Changes to an antibody Fv against ATP synthase subunit epsilon

The target is ATP synthase F0F1 subunit epsilon from Methylothermaceae: MNGKMVLHLQDATHTEQIDNVAAFWGRDGTGSFSLWPGHVRMMTSLEFGLARFRTGQDWEYLALPGALLYLIDNQIYLSTRRFIRDRNLDQISAVLETQLAKEEQQLRQIKQSLHKMEEEMFKRLWELGRKYRV

The starting Fv, with VH and VL each numbered sequentially: VH: EVQLVESGGGLVKPGGSLKLSCAASGFTFSVFYMSWVRQTPEKRLEWVAMIDQLGRSTYYPDSVKGRFTISRDNAKNTLYLQMSSLRSEDTAMYYCARNGLNDDFDYWGQGTLVTVSA VL: DIQMTQSPASQSASLGESVTITCLASQTVNHELAWYQQKPGKSPQLLIYAADILADGVPSRFSGSGSGTKFSFKISSLQAEDFVSYYCQQSRGYVTTFGGGTKLEIK

Computed backbone of the complex, before any changes:
Amino acid sequence: MNGKMVLHLQDATHTEQIDNVAAFWGRDGTGSFSLWPGHVRMMTSLEFGLARFRTGQDWEYLALPGALLYLIDNQIYLSTRRFIRDRNLDQISAVLETQLAKEEQQLRQIKQSLHKMEEEMFKRLWELGRKYRV
Amino acid sequence: EVQLVESGGGLVKPGGSLKLSCAASGFTFSVFYMSWVRQTPEKRLEWVAMIDQLGRSTYYPDSVKGRFTISRDNAKNTLYLQMSSLRSEDTAMYYCARNGLNDDFDYWGQGTLVTVSA
Amino acid sequence: DIQMTQSPASQSASLGESVTITCLASQTVNHELAWYQQKPGKSPQLLIYAADILADGVPSRFSGSGSGTKFSFKISSLQAEDFVSYYCQQSRGYVTTFGGGTKLEIK
């Protein structure tokens, strides 16, 4: 327990458990950070991009469109829309560039379009309220 | 093989401007944060700019904020540093660096020299 | 910004000896500390990240330790090529800073 963590990966359809995790690295809104055995409990939101973890002497990488991370008692719970796992940084970087980056861009464009529609709706409601005030 | 090749250094007068470029190859450029790090004649290292994967967020120390602008063109695998209002203390070797996942700098270019003197 | 105080600024040692270089941070940087080697005329090279993890291909005679505000870098059994300059770097948050450097010279 004291020398190792467990990483629990969950997306919409799959769960994986990775034992003997010596370290985890990720990036959130405050920058990059690391998790080690004995780390105090925490919760954070990982940004779109790469993360990595170490089992023994080996690195493995995660490509994430974002994720919720929760750590308690050396158990790391990572919940995401989708995760891709690979030991090869070049391969997973290419996947992140082509698949997940495009998905994230599309979601941002939809969100921007919805925000613009919401602004127009509030403008029209405000104009109607002013015009028909009696 | 990861390669970072800087260019655009030279001699410039105080108050002048200069744009540095860094050509990247051997890795998927668009998924890494990138930085510029300079080394003064006194051999001190100073980070001067960082940019996220898509160029949406940029970060600077107070010493260069408002004078330097980092940018990237992912279609060309190129990182840029636009420097303006240059001062003599900006004289340094400027390195292009790739940010590792812990924001260590795991790959560096050879550097390009910028000299600011009257 | 987090200030990094690196000591000593220079140190002499003989082949086969061990040396220790120290970096002190003005605030906690948790484990987010890296060590670099710089040979004359070359760019810095990453040796250690996350305080104590050796970068790929780095000889095991290099080691790092510490967390929070105090960090140590040790070279055991000094080789001729080790008599160059070394720097620490903190990377907590988005503003990163370096120590002032240590030049290691052969006696």

All structures and binding outcomes described here are computed, not measured.

Candidate 1. VH Phe32, in CDR-H1, rests against target Leu89. What does the change F32S do? Result: Predicted affinity falls sharply, and the parent sequence stays. Serine makes no steady contact with the target, and a new backbone hydrogen bond between VL Tyr94 and target Thr30 does not compensate. A small polar side chain probably cannot cover the leucine as the ring does.

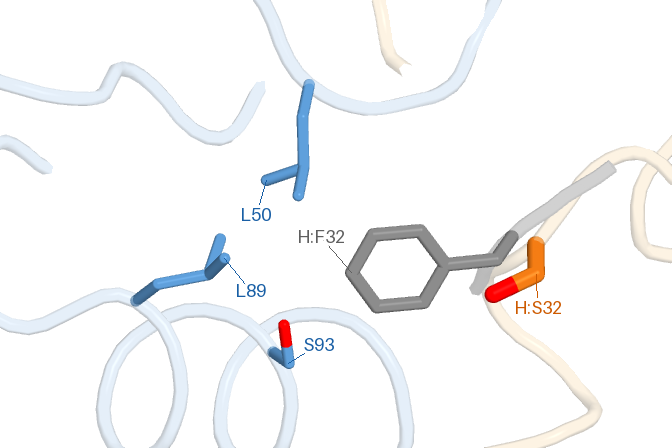
VH F32S near target Leu50, Leu89 and Ser93, with the old side chain gray, the new one orange and target residues blue. These views use one predicted model apiece and draw its polar contacts as dashes; a bond that most other predictions lack is treated as absent in the text.

Candidate 2. VL Ile53, in CDR-L2, touches target Trp25, Trp36 and Trp59. How does I53M compare? Result: It scores about level with the parent sequence and is not kept. Methionine retains target Trp59 and trades the other two tryptophans for target Arg54. Gains and losses, including a few at other positions, appear to cancel.

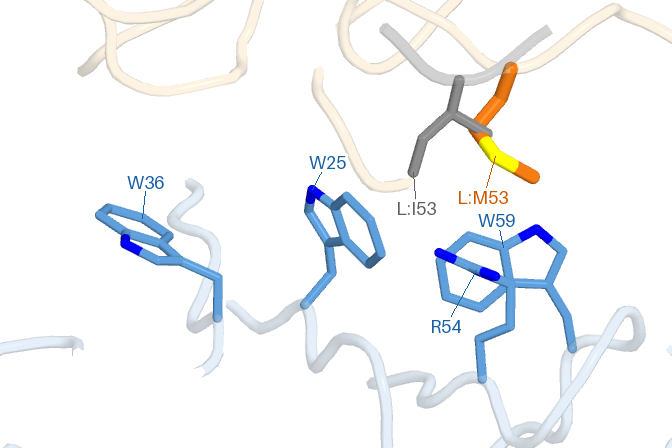
VL I53M with target Trp25, Trp36, Arg54 and Trp59.

Candidate 3. In CDR-H3, VH Leu101 lies against target Leu50, Ala51, Arg52 and Tyr61, while VH Asn102 hydrogen-bonds to target Trp25, Arg52 and, through its backbone, Ser32. What follows from L101F with N102G? Result: The modelled interface improves, and both changes enter the parent sequence. VH Phe101 keeps the leucine's partners, reaches target Leu89 and makes a backbone hydrogen bond to target Ser32. VH Gly102 only grazes the target. The larger ring may fill this mostly nonpolar patch better, but the two changes cannot be credited separately.

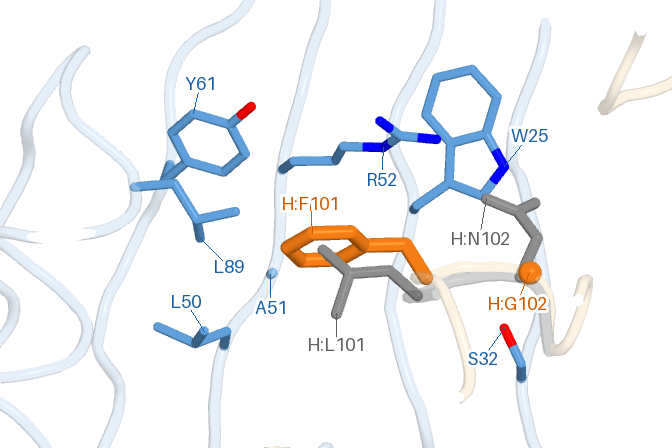
VH L101F and N102G with target Trp25, Ser32, Leu50, Ala51, Arg52, Tyr61 and Leu89.

Candidate 4. VL Tyr49, a framework residue, leans on target Trp59. Does Y49D help or hurt? Result: The change is expected to enhance affinity and is carried forward. Aspartate gives up the tryptophan contact and forms a salt bridge with target Arg52. Pairing with that positive charge seems to be worth more here than aromatic packing.

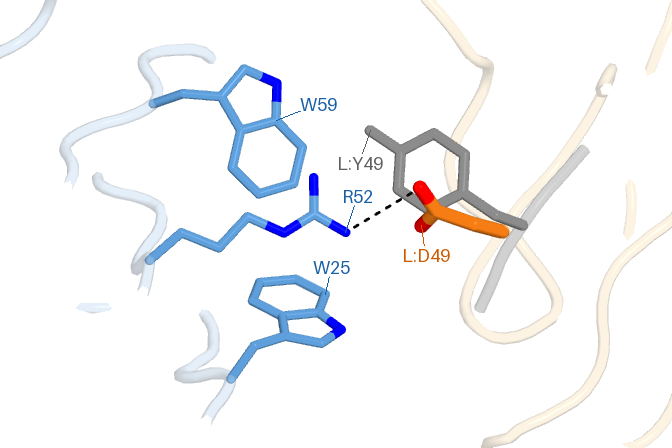
VL Y49D beside target Trp25, Arg52 and Trp59.

Candidate 5. VH Phe32 contacts target Leu89, and VL Asp49 pairs with target Arg52. How does VH F32Y fare together with VL D49Y? Result: This candidate scores far below the parent sequence and is dropped. VH Tyr32 only brushes target Leu89 and Ser93. VL Tyr49 packs against target Trp59 and hydrogen-bonds to it, but the salt bridge is gone. Undoing the previous gain probably explains part of the fall, while the share due to F32Y is unknown.

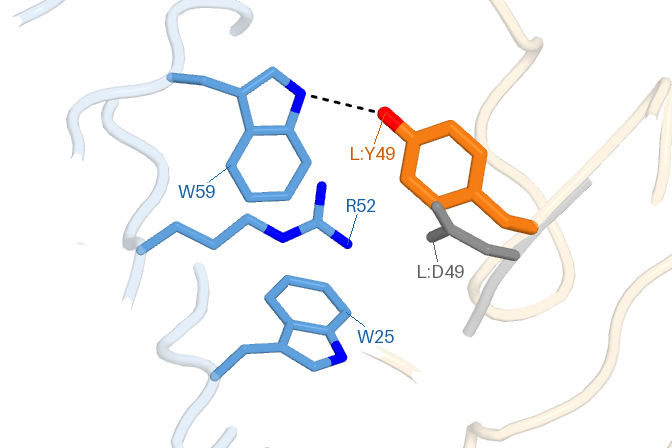
VL D49Y beside target Trp25, Arg52 and Trp59.

Candidate 6. VH Tyr33, in CDR-H1, lies along target Arg27 and hydrogen-bonds to target Glu47. What is the effect of Y33R? Result: The candidate is predicted to bind much worse, so tyrosine stays. The new arginine still touches target Arg27 but makes no bond to Glu47. Repulsion between the two positive charges and the lost hydrogen bond likely outweigh the extra contacts made by VL Tyr94.

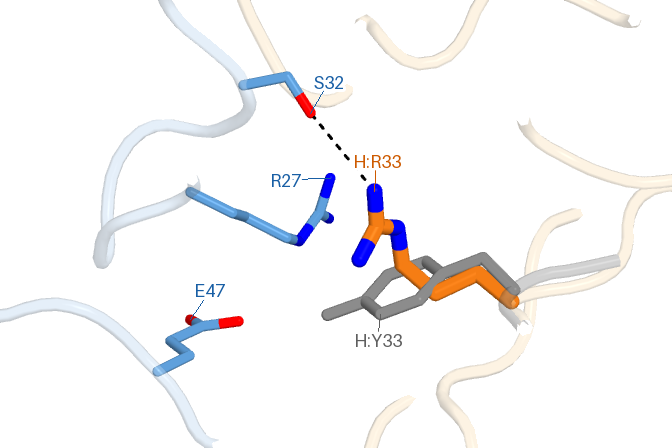
VH Y33R with target Arg27, Ser32 and Glu47.

Candidate 7. VL Glu32, in CDR-L1, touches target Phe33 and hydrogen-bonds to both the backbone and side chain of target Ser34. VH Phe32 meets target Leu89. What happens with VL E32L plus VH F32Y? Result: The modelled interface deteriorates markedly, and neither change is kept. Both new side chains make only glancing contact. Leucine cannot supply the glutamate's hydrogen bonds, a plausible cost, although neither change is tested alone.

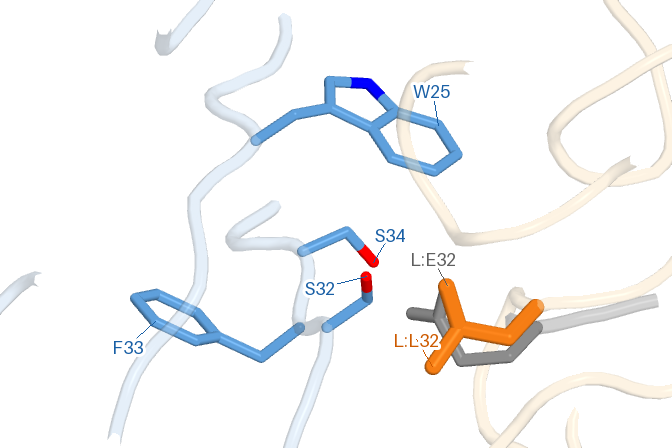
VL E32L with target Trp25, Ser32, Phe33 and Ser34.

Candidate 8. VH Tyr33 engages target Arg27 by packing and target Glu47 by a hydrogen bond. How does another aromatic residue do, in Y33W? Result: Predicted affinity falls, and the parent sequence stands. Tryptophan keeps the packing but loses the bond to target Glu47. Both replacements at this position lose that bond, which suggests that the tyrosine hydroxyl matters. Tryptophan may cost less than arginine because it adds no repulsion.

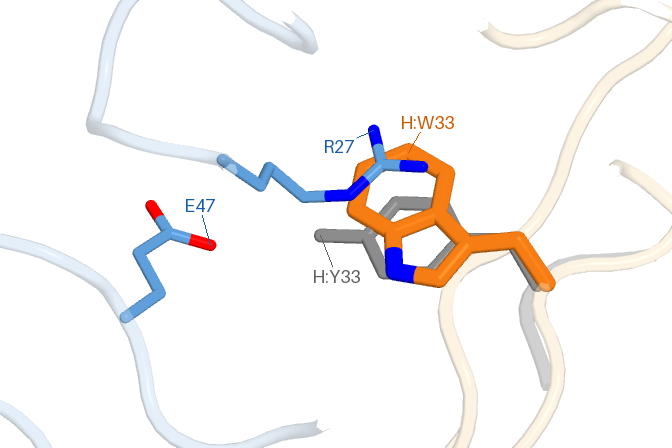
VH Y33W with target Arg27 and Glu47.

Candidate 9. VH Phe101 sits against target Leu50, Ala51, Arg52, Tyr61 and Leu89. Where does F101A score? Result: Far below the parent sequence, which is retained. Of those partners, alanine reaches only Arg52, and VL Tyr94 also loses its hold on the target loop from Asp28 to Gly31. A methyl group is probably too small to fill the space the ring occupies.

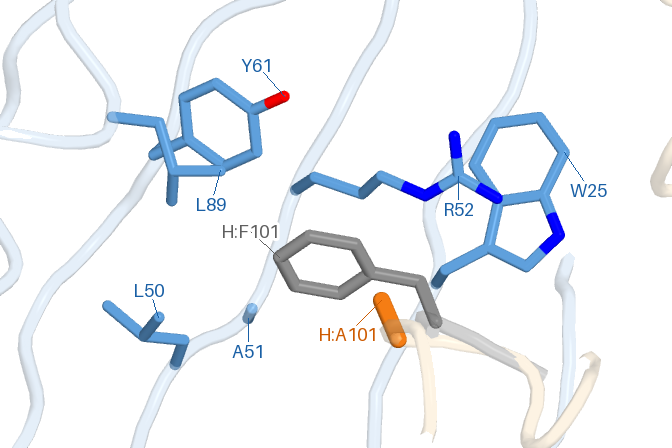
VH F101A with target Trp25, Leu50, Ala51, Arg52, Tyr61 and Leu89.

Candidate 10. VH Ser30, in CDR-H1, hydrogen-bonds to Glu97 on a target helix. What does S30I bring? Result: It is expected to reduce affinity and is set aside. Isoleucine packs against target Glu97 and Leu100, and VH Leu54 gains a contact with target Glu104, but the hydrogen bond disappears. The carboxylate of target Glu97 seems better served by a hydroxyl than by added nonpolar surface.

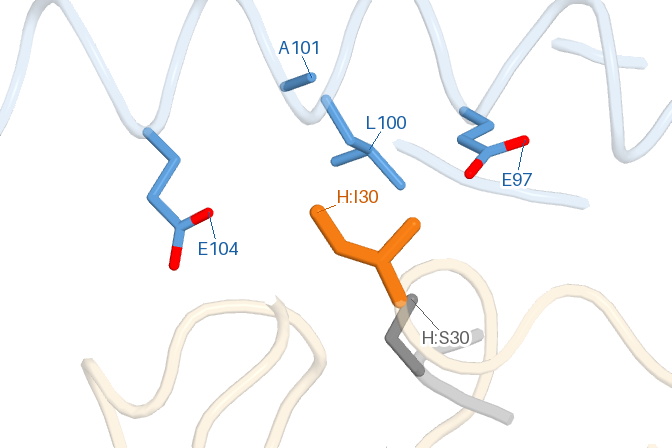
VH S30I near target Glu97, Leu100, Ala101 and Glu104.

Candidate 11. VL Ala50, in CDR-L2, touches target Trp25. How does the interface respond to A50M? Result: The modelled interface deteriorates, so alanine remains. Methionine keeps target Trp25 and adds target Ser34, while the VH Gly102 backbone gains a hydrogen bond to target Ser32. These contacts do not explain the decline.

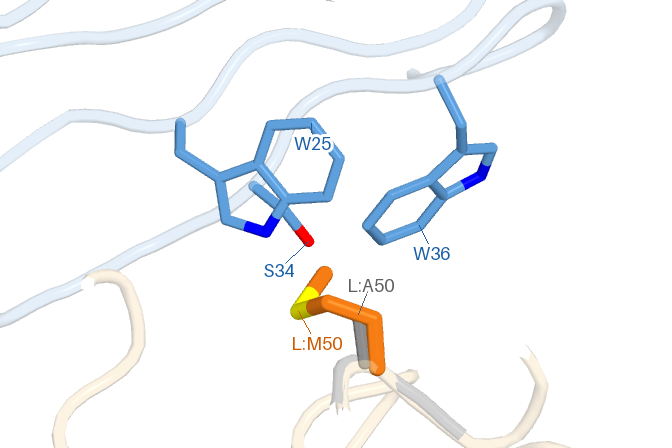
VL A50M with target Trp25, Ser34 and Trp36.

Candidate 12. VL Asp52, also in CDR-L2, is only just within reach of target Trp36. What comes of D52V? Result: Predicted affinity rises, and the change joins the parent sequence. Valine settles against target Trp36. Its compact nonpolar side chain probably suits the indole ring better than a carboxylate, which prefers to stay in water.

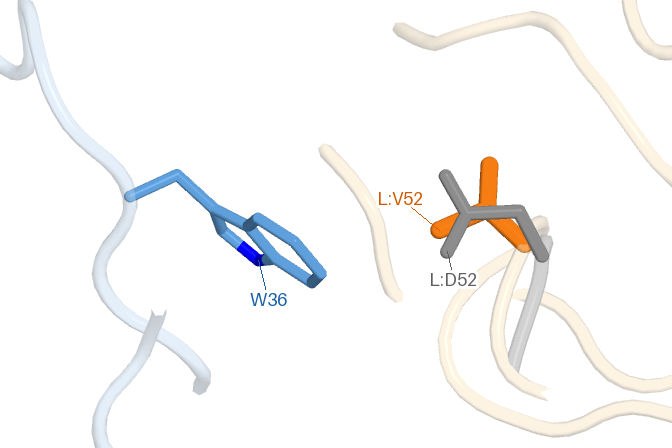
VL D52V beside target Trp36.

Candidate 13. VH Phe101 now contacts target Trp25, Leu50, Ala51, Arg52, Tyr61 and Leu89, and its backbone hydrogen-bonds to target Ser32. What does F101G do? Result: The candidate is predicted to bind far worse and is not adopted. The Fv cannot be placed reliably on the target, so no new contacts can be described. As with alanine, removing the ring likely empties the patch, and a glycine next to VH Gly102 may also loosen the loop.

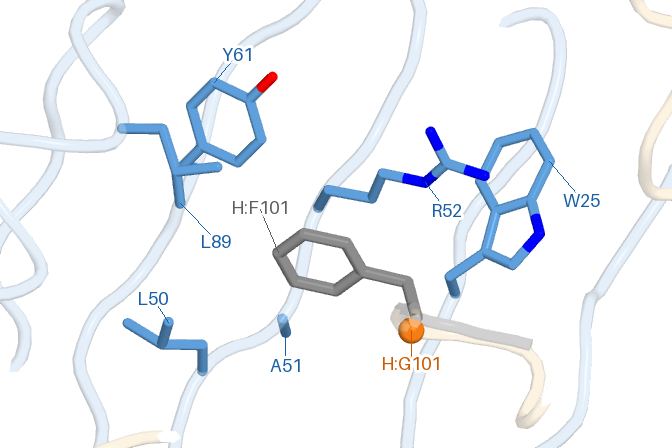
VH F101G laid onto the pose of the parent sequence, with target Trp25, Leu50, Ala51, Arg52, Tyr61 and Leu89.

Candidate 14. VH Val31, in CDR-H1, rests on target Ser93, Leu96 and Glu97. VL Glu32 touches target Phe33 and hydrogen-bonds to target Ser34. How do VH V31Q and VL E32Y fare together? Result: Predicted affinity falls steeply, and the parent sequence is unchanged. The modelled binding arrangement is too uncertain to show contacts. Disturbed packing on the helix or lost bonds to target Ser34 could be responsible, but the effects cannot be separated.

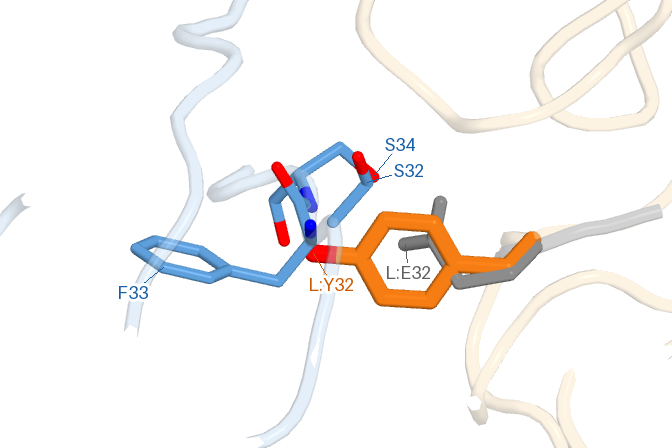
VL E32Y laid onto the pose of the parent sequence, with target Ser32, Phe33 and Ser34.

The best design overall is candidate 12, which carries VH L101F and N102G with VL Y49D and D52V. It scores far above the starting Fv, and its interface is predicted with confidence.

Its sequence: VH: EVQLVESGGGLVKPGGSLKLSCAASGFTFSVFYMSWVRQTPEKRLEWVAMIDQLGRSTYYPDSVKGRFTISRDNAKNTLYLQMSSLRSEDTAMYYCARNGFGDDFDYWGQGTLVTVSA VL: DIQMTQSPASQSASLGESVTITCLASQTVNHELAWYQQKPGKSPQLLIDAAVILADGVPSRFSGSGSGTKFSFKISSLQAEDFVSYYCQQSRGYVTTFGGGTKLEIK

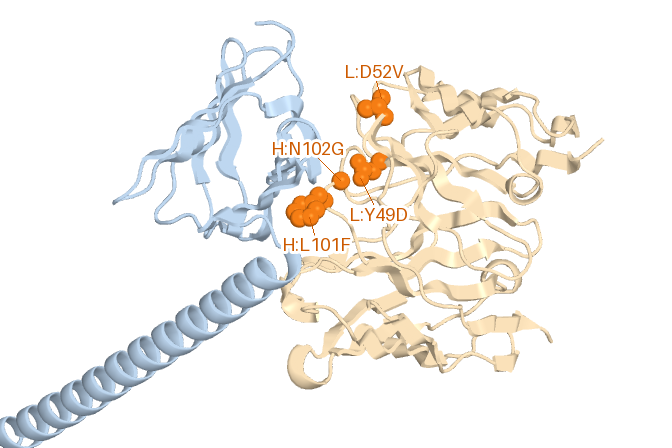
The whole final complex, with the target pale blue, the Fv pale orange and side chains that differ from the start as orange spheres.

The predictions favor a large hydrophobic side chain at VH 101, where phenylalanine spans the target strands around Leu50 and Tyr61 and reaches Leu89 on a helix. It is paired with glycine at VH 102, whose own contribution is untested. Near target Trp25, Trp36 and Trp59, modest nonpolar side chains do well: VL Ala50, Val52 and Ile53, with methionine tolerated at VL 53.

The target's charged and polar groups appear to want matching partners. VL Asp49 pairs with target Arg52, VH Tyr33 bonds to target Glu47, and VH Ser30 bonds to target Glu97. The model also places VH Asp103 in a salt bridge with target Arg27, VL Glu32 at target Ser34 and VH Val31 against the helix, though none of these is changed on its own. Phenylalanine remains the favored residue at VH 32, even though it is not among the final model's main contacts.

The predictions argue against shrinking VH Phe101 or Phe32, placing a positive charge beside target Arg27, giving up the hydroxyls at VH 30 and 33, and enlarging VL Ala50 to methionine. They favor side chains that match the local chemistry over those that merely add contacts.